Nanobody mutations against a DUF2591 protein from Xenorhabdus

The target, a DUF2591 domain-containing protein or one domain of it: MKLKTSELTGQALDWAVAKSIGLPAIVTPFGNLIIKGMEDYTPSTDWAQCGQLIDTYLIELNNHVTSENEVEHWATCMDEYIYGSTALEAACRIVVHVKLGDEIEIPDELVEGV

The starting nanobody: DVQLVESGGGLVQAGGSLGLSCAASGTIPSNSAMGWYRQAPGKQREMVATSFPLGLISYADSAKGRFTISRDNAKNTVYLQMNSLKPEDTAVYYCNYYYAVNPYGEEEYWGQGTQVTVSS

A model of the two together, with the target as the first chain:
Amino acid sequence: MKLKTSELTGQALDWAVAKSIGLPAIVTPFGNLIIKGMEDYTPSTDWAQCGQLIDTYLIELNNHVTSENEVEHWATCMDEYIYGSTALEAACRIVVHVKLGDEIEIPDELVEGV
Amino acid sequence: DVQLVESGGGLVQAGGSLGLSCAASGTIPSNSAMGWYRQAPGKQREMVATSFPLGLISYADSAKGRFTISRDNAKNTVYLQMNSLKPEDTAVYYCNYYYAVNPYGEEEYWGQGTQVTVSS
């Protein structure tokens, strides 16, 4: 299923990050992401795992409180930017964006209702 | 196609040390994963240590603190230094190579294995 990088969340985003950096990603028939030879890989929700990406790609994390009192998050890398609902989501999305582009083919098992 | 040749296996007494190496044929991209798996008689093959892209490394719990994986990309070689060996480390050790052909393809190869025997 082809999705916009700016819309990736959850395991689909984690999978896309894994593919971006060359990890041996496996998707089970039950829709679980496994990295061969590694424990769980969830950089979209794990600061330690995402921190390695931030350090490697020199990612800038930014935020702004809107007039509706909500927080906008975005990440920048190589003069590109992308929004996310959290700082980690933004950071993961910018890695996928600069490595794989604005659209990516996601395994149907990782996308709800597909 | 990539061929993997393991070396360094053998017989060692408990408490001893052994170094394994795995040389890959041809050029190995720096963003490939290379690592070591082992299989003891009657058991499933298990991961021992893997060197991933971006300098990420994973060890099995049984290997932590005793084994060290390292990689020389210029030589297309991955190493496993095994210290404080125990009889339960006795197994055939396999080299594994994985490369993602971004983003939709992948290559995986296994070596033929090298026997490590730890005598009590």
């Amino acid at each position: 299923m082809k999705l916009k990088t700016s819309e990736l969340t959850g395991q689909a985003l984690d999978w896309a990050v894994a593919k971006s950096i060359g990890l041996p990603a496996i998707v089970t028939p039950f829709g679980n992401l496994i990295i061969k030879g590694m424990e769980d890989y969830t950089p979209s929700t794990d600061w330690a795992q995402c921190g390695q990406l931030i350090d490697t790609y020199l990612i800038e994390l930014n935020n702004h409180v809107t007039s509706e009192n909500e927080v906008e998050h975005w990440a920048t890398c190589m003069d590109e930017y992308i929004y996310g609902s959290t700082a980690l989501e933004a950071a993961c999305r910018i890695v996928v964006h600069v490595k794989l582009g604005d659209e990516i083919e996601i395994p149907d098992e990782l996308v709800e209702g597909v | 196609d990539v061929q993997l040749v393991e070396s360094g296996g053998g017989l060692v007494q408990a408490g001893g040390s052994l170094g394994l190496s795995c040389a890959a044929s041809g050029t190995i991209p720096s963003n490939s994963a290379m690592g070591w798996y082992r299989q003891a008689p009657g058991k499933q093959r298990e991961m021992v240590a893997t060197s991933f892209p971006l300098g990420l490394i994973s060890y099995a719990d049984s290997a932590k603190g005793r084994f060290t994986i390292s990689r020389d990309n210029a030589k297309n070689t991955v190493y496993l230094q095994m210290n404080s060996l125990k009889p339960e480390d006795t197994a055939v050790y396999y080299c594994n190579y994985y490369y993602a052909v971004n983003p939709y393809g992948e290559e995986e190869y296994w070596g033929q294995g090298t026997q490590v025997t730890v005598s009590s």

The site on the target combines helical residues, including I21, Q52, T56 and Y57, with loop stretches around G22 to P24 and I35 to M38. The nanobody meets it with CDR2, CDR3 and part of its framework. Residues are numbered sequentially along each chain, not by an antibody scheme.

Every structure here is computed, and every statement about binding is inferred from those structures, with nothing measured. All mutations are in the binder, and each mutant is compared with the parent sequence, meaning the best design so far.

Mutant 1. The predicted effect of P53G on binding is strongly negative. In the parent sequence, this CDR2 proline rests against target I21, whereas the mutant cannot be placed reliably on the target. Glycine removes a nonpolar ring and frees the backbone, and either change could unsettle the loop.

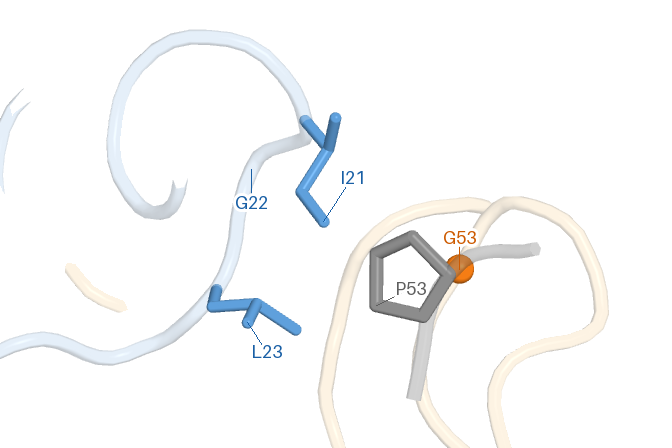
P53G near target I21, G22 and L23, with the old side chain gray, the new one orange and target residues blue. Throughout, dashed lines are the polar contacts of just the one model drawn; the description keeps to bonds found in a majority of the models.

Mutant 2. F52W weakens predicted affinity for the target. F52, also in CDR2, lies among target L23, P24, G37 and M38, and with tryptophan no dependable binding arrangement emerges. Both side chains are aromatic, so the larger indole may simply be too bulky for this space.

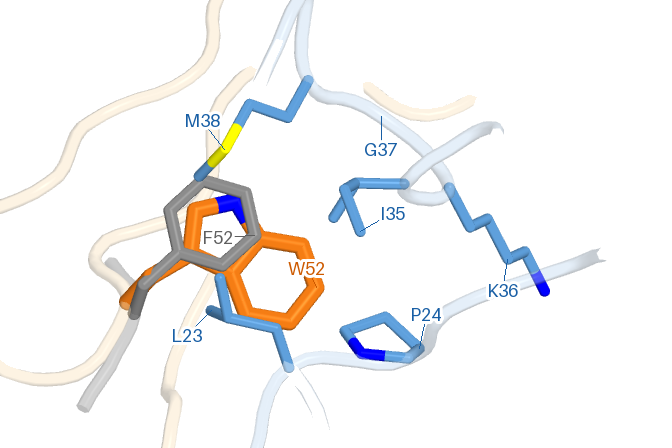
F52W with target L23, P24 and I35 to M38.

Mutant 3. L56D is, in the model, a large regression from the parent sequence. The CDR2 leucine touches target M38 and Q52, but the aspartate mutant has no clear docking position. A carboxylate is costly to remove from water and probably makes a poor neighbour for methionine.

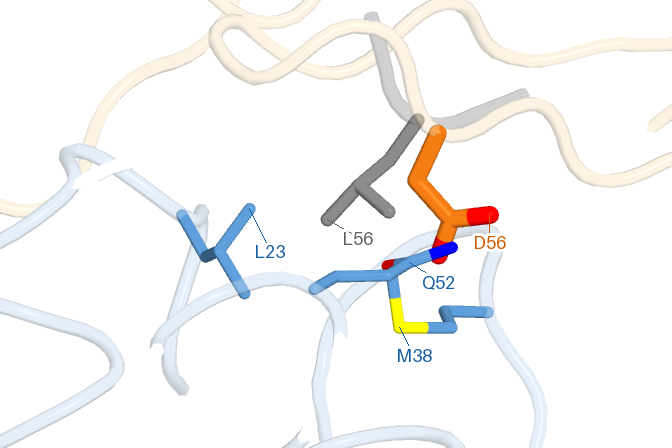
L56D laid onto the parent's pose, beside target L23, M38 and Q52.

Mutant 4. A100L with Y104L is predicted to impair binding. In CDR3, A100 sits against target G22, while Y104 leans on target E105 and hydrogen-bonds to its backbone. The mutant's placement is uncertain. Leucine might crowd position 100 or fail to replace the tyrosine's hydrogen bond, and the pair cannot separate these explanations.

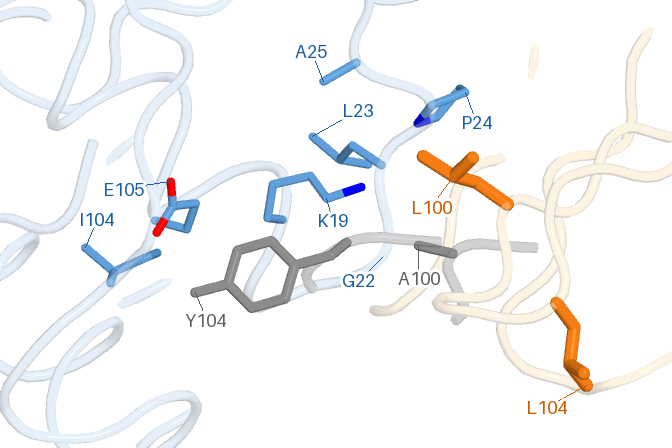
A100L and Y104L with target K19, G22 to A25, I104 and E105.

Mutant 5. L56K leaves the binder's computed hold on the target much looser. The leucine's contacts with target M38 and Q52 again give way to an unresolved complex. Since both signs of charge fare badly, position 56 appears to favor a nonpolar side chain.

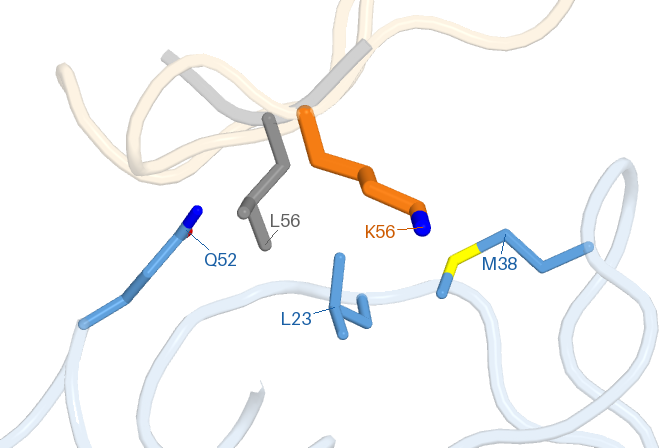
L56K beside target L23, M38 and Q52.

Mutant 6. The modelled interface for F52V is likely about as good as that of the parent sequence. Valine keeps target L23 and M38 but loses P24 and G37, and the binder shifts. Binder N31 now reaches target G22 and binder T50 hydrogen-bonds to the backbone of target G37, while binder P53, A100 and P103 lose contacts. The gains seem to offset the losses, and F52 stays.

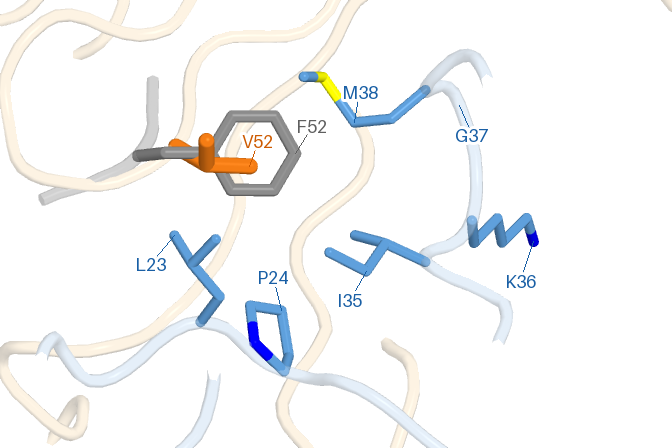
F52V with target L23, P24 and I35 to M38.

Mutant 7. The predicted effect of L54Y on binding is positive. Tyrosine keeps this CDR2 position against target I21, T56 and Y57 and adds hydrogen bonds to target Y57 and K99. The binder shifts too: its N31 meets target G22, its F52 meets target I35, and its Y98 hydrogen-bonds to the backbone of target K36. Binder P53, L56 and A100 lose target I21, Q52 and G22, respectively. The ring, its hydroxyl or the new seating could explain the gain. L54Y enters the parent sequence.

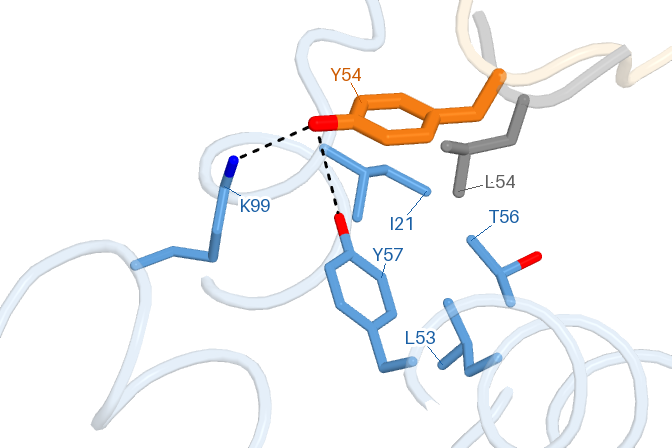
L54Y with target I21, L53, T56, Y57 and K99.

Mutant 8. P103D greatly weakens predicted affinity. In the new parent sequence, this CDR3 proline nestles against target W15 and P107 and forms a backbone-to-backbone hydrogen bond with target V27. With aspartate, the model finds no convincing complex. A short side chain holding its charge near the backbone may suit these nonpolar rings poorly.

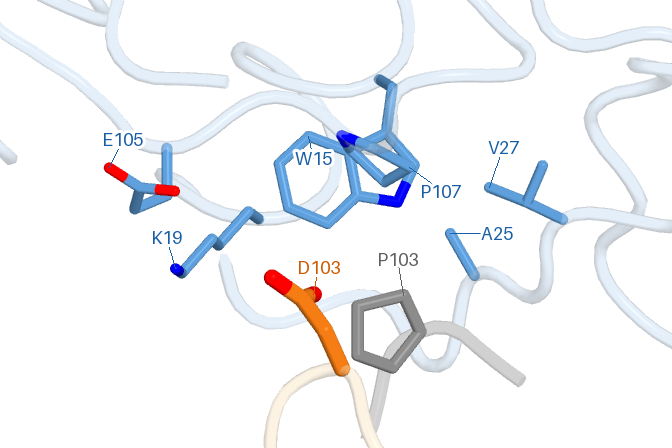
P103D laid onto the parent's pose, with target W15, K19, A25, V27, E105 and P107.

Mutant 9. Y98F is a predicted regression from the parent sequence. Phenylalanine preserves this CDR3 residue's contact with target P24 and K36, but cannot hydrogen-bond to the K36 backbone. Binder P53 also loses target G22, and binder Y54 loses its hydrogen bond to target Y57. As only a hydroxyl is removed, that group probably helps hold the binder in register.

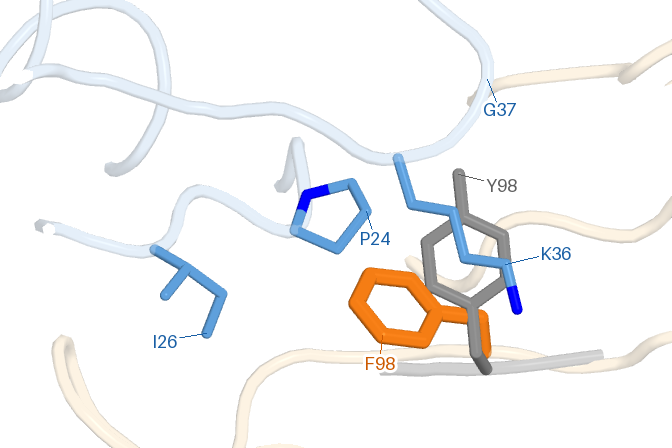
Y98F with target P24, I26, K36 and G37.

Mutant 10. N31V with N96V is expected to impair binding severely. N31 in CDR1 touches target G22 and N96 in CDR3 grazes target K36, but neither valine keeps a lasting contact. Binder Y54 loses target Y57, and binder S58 loses its hydrogen bond to target G37. New contacts from binder A33 and T50 apparently do not compensate. The asparagines may support the loops' shape, though neither is tested alone.

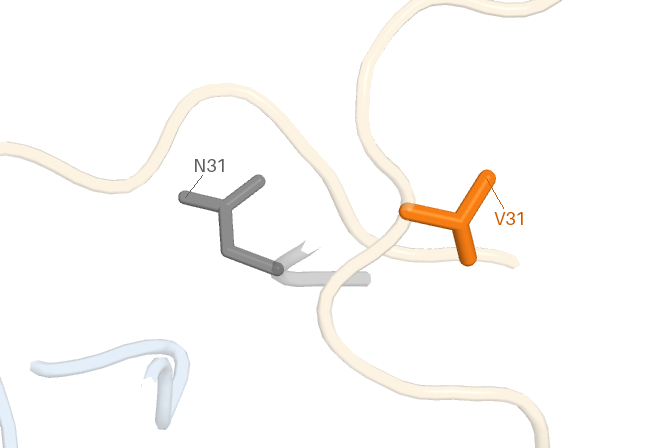
N31V, with the old binder laid onto the new pose and no target residue close enough to draw.

Mutant 11. P103V leaves the modelled hold on the target far looser. The proline's contacts with target W15, P107 and V27 are replaced by no trustworthy arrangement. Nonpolar character alone is evidently insufficient, and valine's branching next to the backbone may distort this part of CDR3.

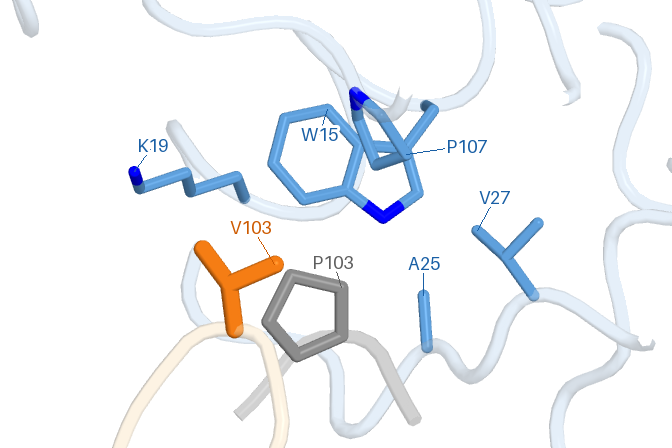
P103V laid onto the parent's pose, with target W15, K19, A25, V27 and P107.

Mutant 12. The predicted interface for Y104P is likely much worse than that of the parent sequence. Y104 now lies against target E109 and hydrogen-bonds to it, whereas the mutant does not settle on the target. Proline offers no hydrogen-bond donor and stiffens the backbone beside binder P103, and either could matter.

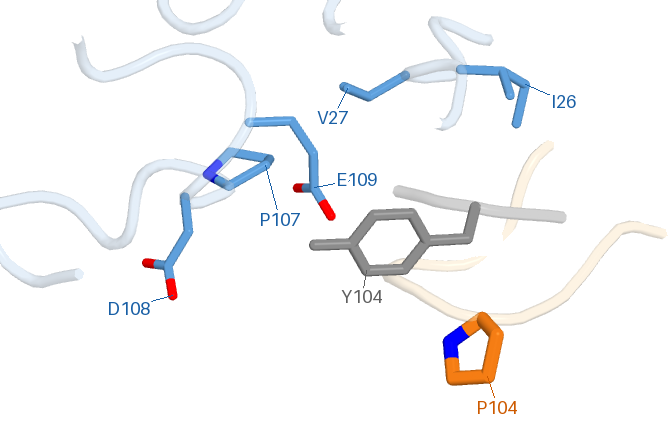
Y104P laid onto the parent's pose, with target I26, V27 and P107 to E109.

Mutant 13. The computed effect of Y54F on binding is positive. The hydrogen bonds to target Y57 and K99 disappear, but the ring keeps target I21, T56 and Y57 and adds Q52 and L53. Binder P53 also gains target L23. This suggests that the aromatic ring is what counts here, and that it fits the helical surface better without a hydroxyl. Y54F is carried forward.

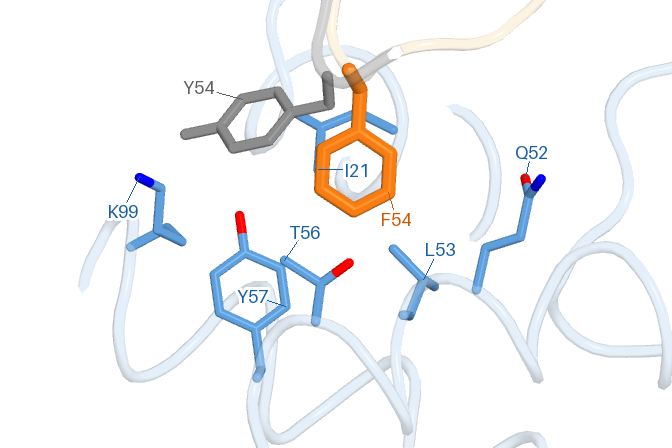
Y54F with target I21, Q52, L53, T56, Y57 and K99.

Mutant 14. S58G with Y104W sharply weakens predicted affinity. S58 in CDR2 hydrogen-bonds to the backbone of target G37, while Y104 touches target P107 and hydrogen-bonds to target E109. The mutant has no well-defined position on the target. Glycine removes a hydroxyl and tryptophan adds bulk, but this mutant alone cannot apportion the loss.

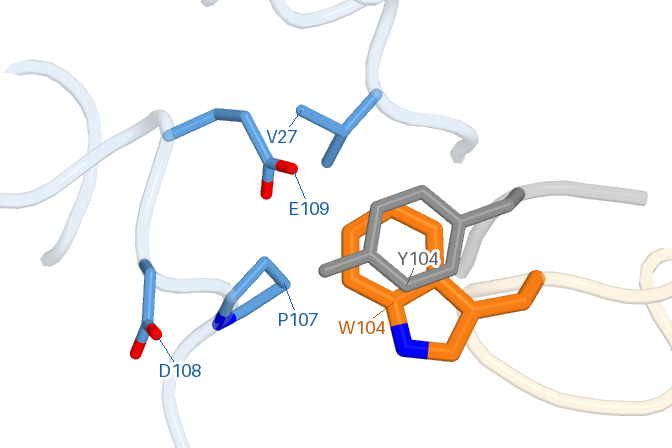
Y104W laid onto the parent's pose, with target V27 and P107 to E109.

Mutant 15. P103E with Y104W shows essentially no predicted change from the parent sequence. Glutamate retains the contacts with target W15 and P107 and the backbone hydrogen bond to V27. Tryptophan still hydrogen-bonds to target E109, but rests on V27 instead of P107 and E109. Proline is therefore not indispensable in this pairing, perhaps because glutamate, unlike aspartate or valine, has an unbranched stem long enough to hold its charge clear. The result also casts suspicion on S58G in mutant 14, without proving it. Neither mutation is kept.

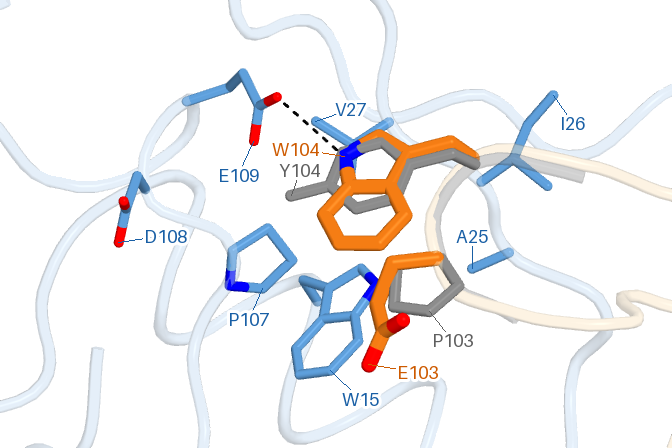
P103E and Y104W with target W15, A25 to V27 and P107 to E109.

Mutant 16. F52Y probably makes no difference to predicted binding. The ring still meets target P24, I35 and M38, and it exchanges its packing against G37 for hydrogen bonds to the backbone of target K36, G37 and M38. Those bonds may only repay the cost of taking the hydroxyl out of water. F52 is retained.

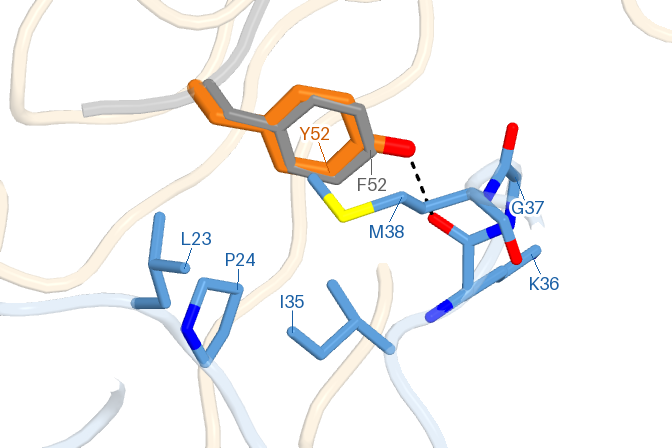
F52Y with target L23, P24 and I35 to M38.

Mutant 17. A100T with E106Q leaves the predicted hold on the target tighter. Both lie in CDR3. Threonine touches target P24 just as alanine does in the parent sequence, while position 106 trades a glancing contact with target I26 for one with K36. These contacts do not explain the gain, and neither mutation can be credited alone. Both join the parent sequence.

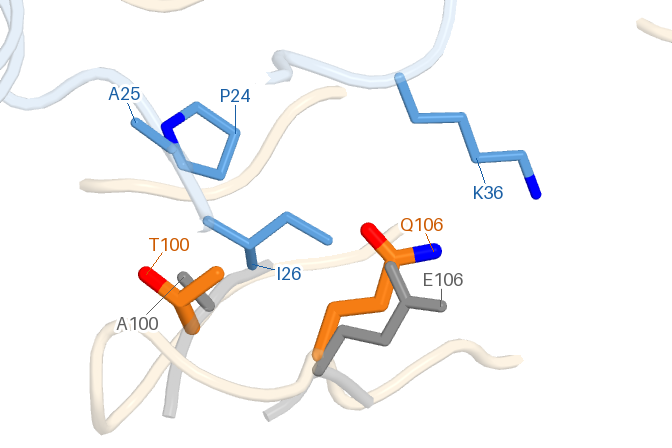
A100T and E106Q with target P24, A25, I26 and K36.

Mutant 18. The modelled interface for F52E with T100I is likely far worse than that of the parent sequence. F52 is wedged against target I35 and M38, and T100 against target P24, but the mutant cannot be docked with any certainty. A charge among nonpolar residues is a plausible cause, although extra bulk at position 100 may contribute.

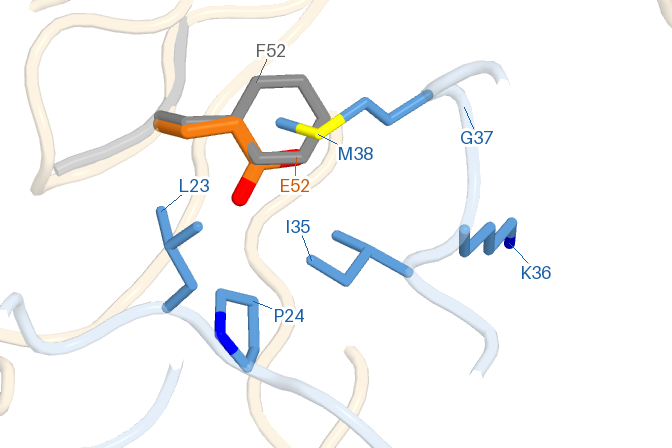
F52E laid onto the parent's pose, with target L23, P24 and I35 to M38.

Mutant 19. The predicted effect of F52N on binding is strongly negative. The ring's contacts with target I35 and M38 give way to an indeterminate complex. Asparagine is uncharged and closer in size to the tolerated valine, so the likely problem is too little nonpolar surface.

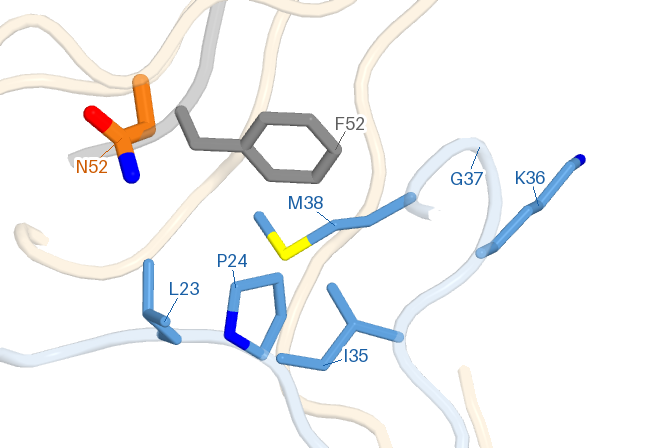
F52N laid onto the parent's pose, with target L23, P24 and I35 to M38.

The best design overall is mutant 17, which differs from the start by L54F, A100T and E106Q. It is predicted to bind far better than the starting nanobody, and its interface is modelled with confidence.

The final sequence: DVQLVESGGGLVQAGGSLGLSCAASGTIPSNSAMGWYRQAPGKQREMVATSFPFGLISYADSAKGRFTISRDNAKNTVYLQMNSLKPEDTAVYYCNYYYTVNPYGQEEYWGQGTQVTVSS

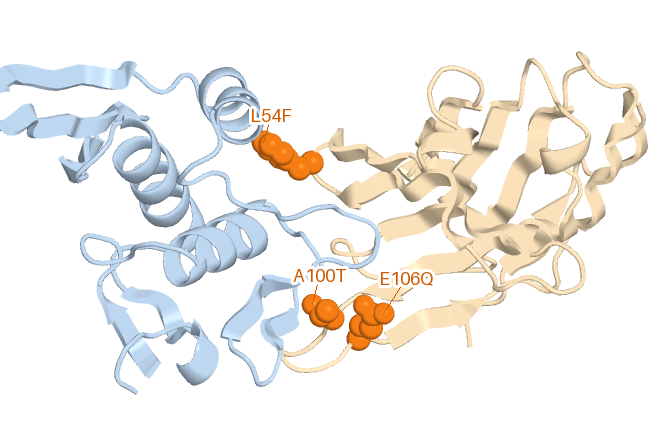
The final complex, with the target pale blue, the binder pale orange and side chains that differ from the start as orange spheres.

For this target, the predictions favor a largely nonpolar CDR2. Phenylalanine does best at binder position 54, against target I21, Q52, L53, T56 and Y57. Position 52, beside target I35 and M38, accepts phenylalanine, tyrosine or valine, while tryptophan and asparagine are disfavored. Proline beats glycine at 53, and leucine beats either charged residue tried at 56.

The predictions also favor retaining particular hydrogen bonds, namely binder Y98 to the backbone of target K36 and, less certainly, binder S58 to that of G37. Added hydrogen bonds at 52 and 54 bring no evident benefit of their own. In CDR3, the models favor proline at 103, or glutamate when paired with W104, over aspartate or valine. At 104 they favor an aromatic donor for target E109, and disfavor proline. T100 with Q106 is favored as a pair, while larger aliphatic residues at 100 and valines at 31 and 96 appear only in double mutants that fare worse. Binder Y37 and E108 against target K36, the latter through a salt bridge, and binder M47 against target G37 complete the modelled interface, though no mutant tests them.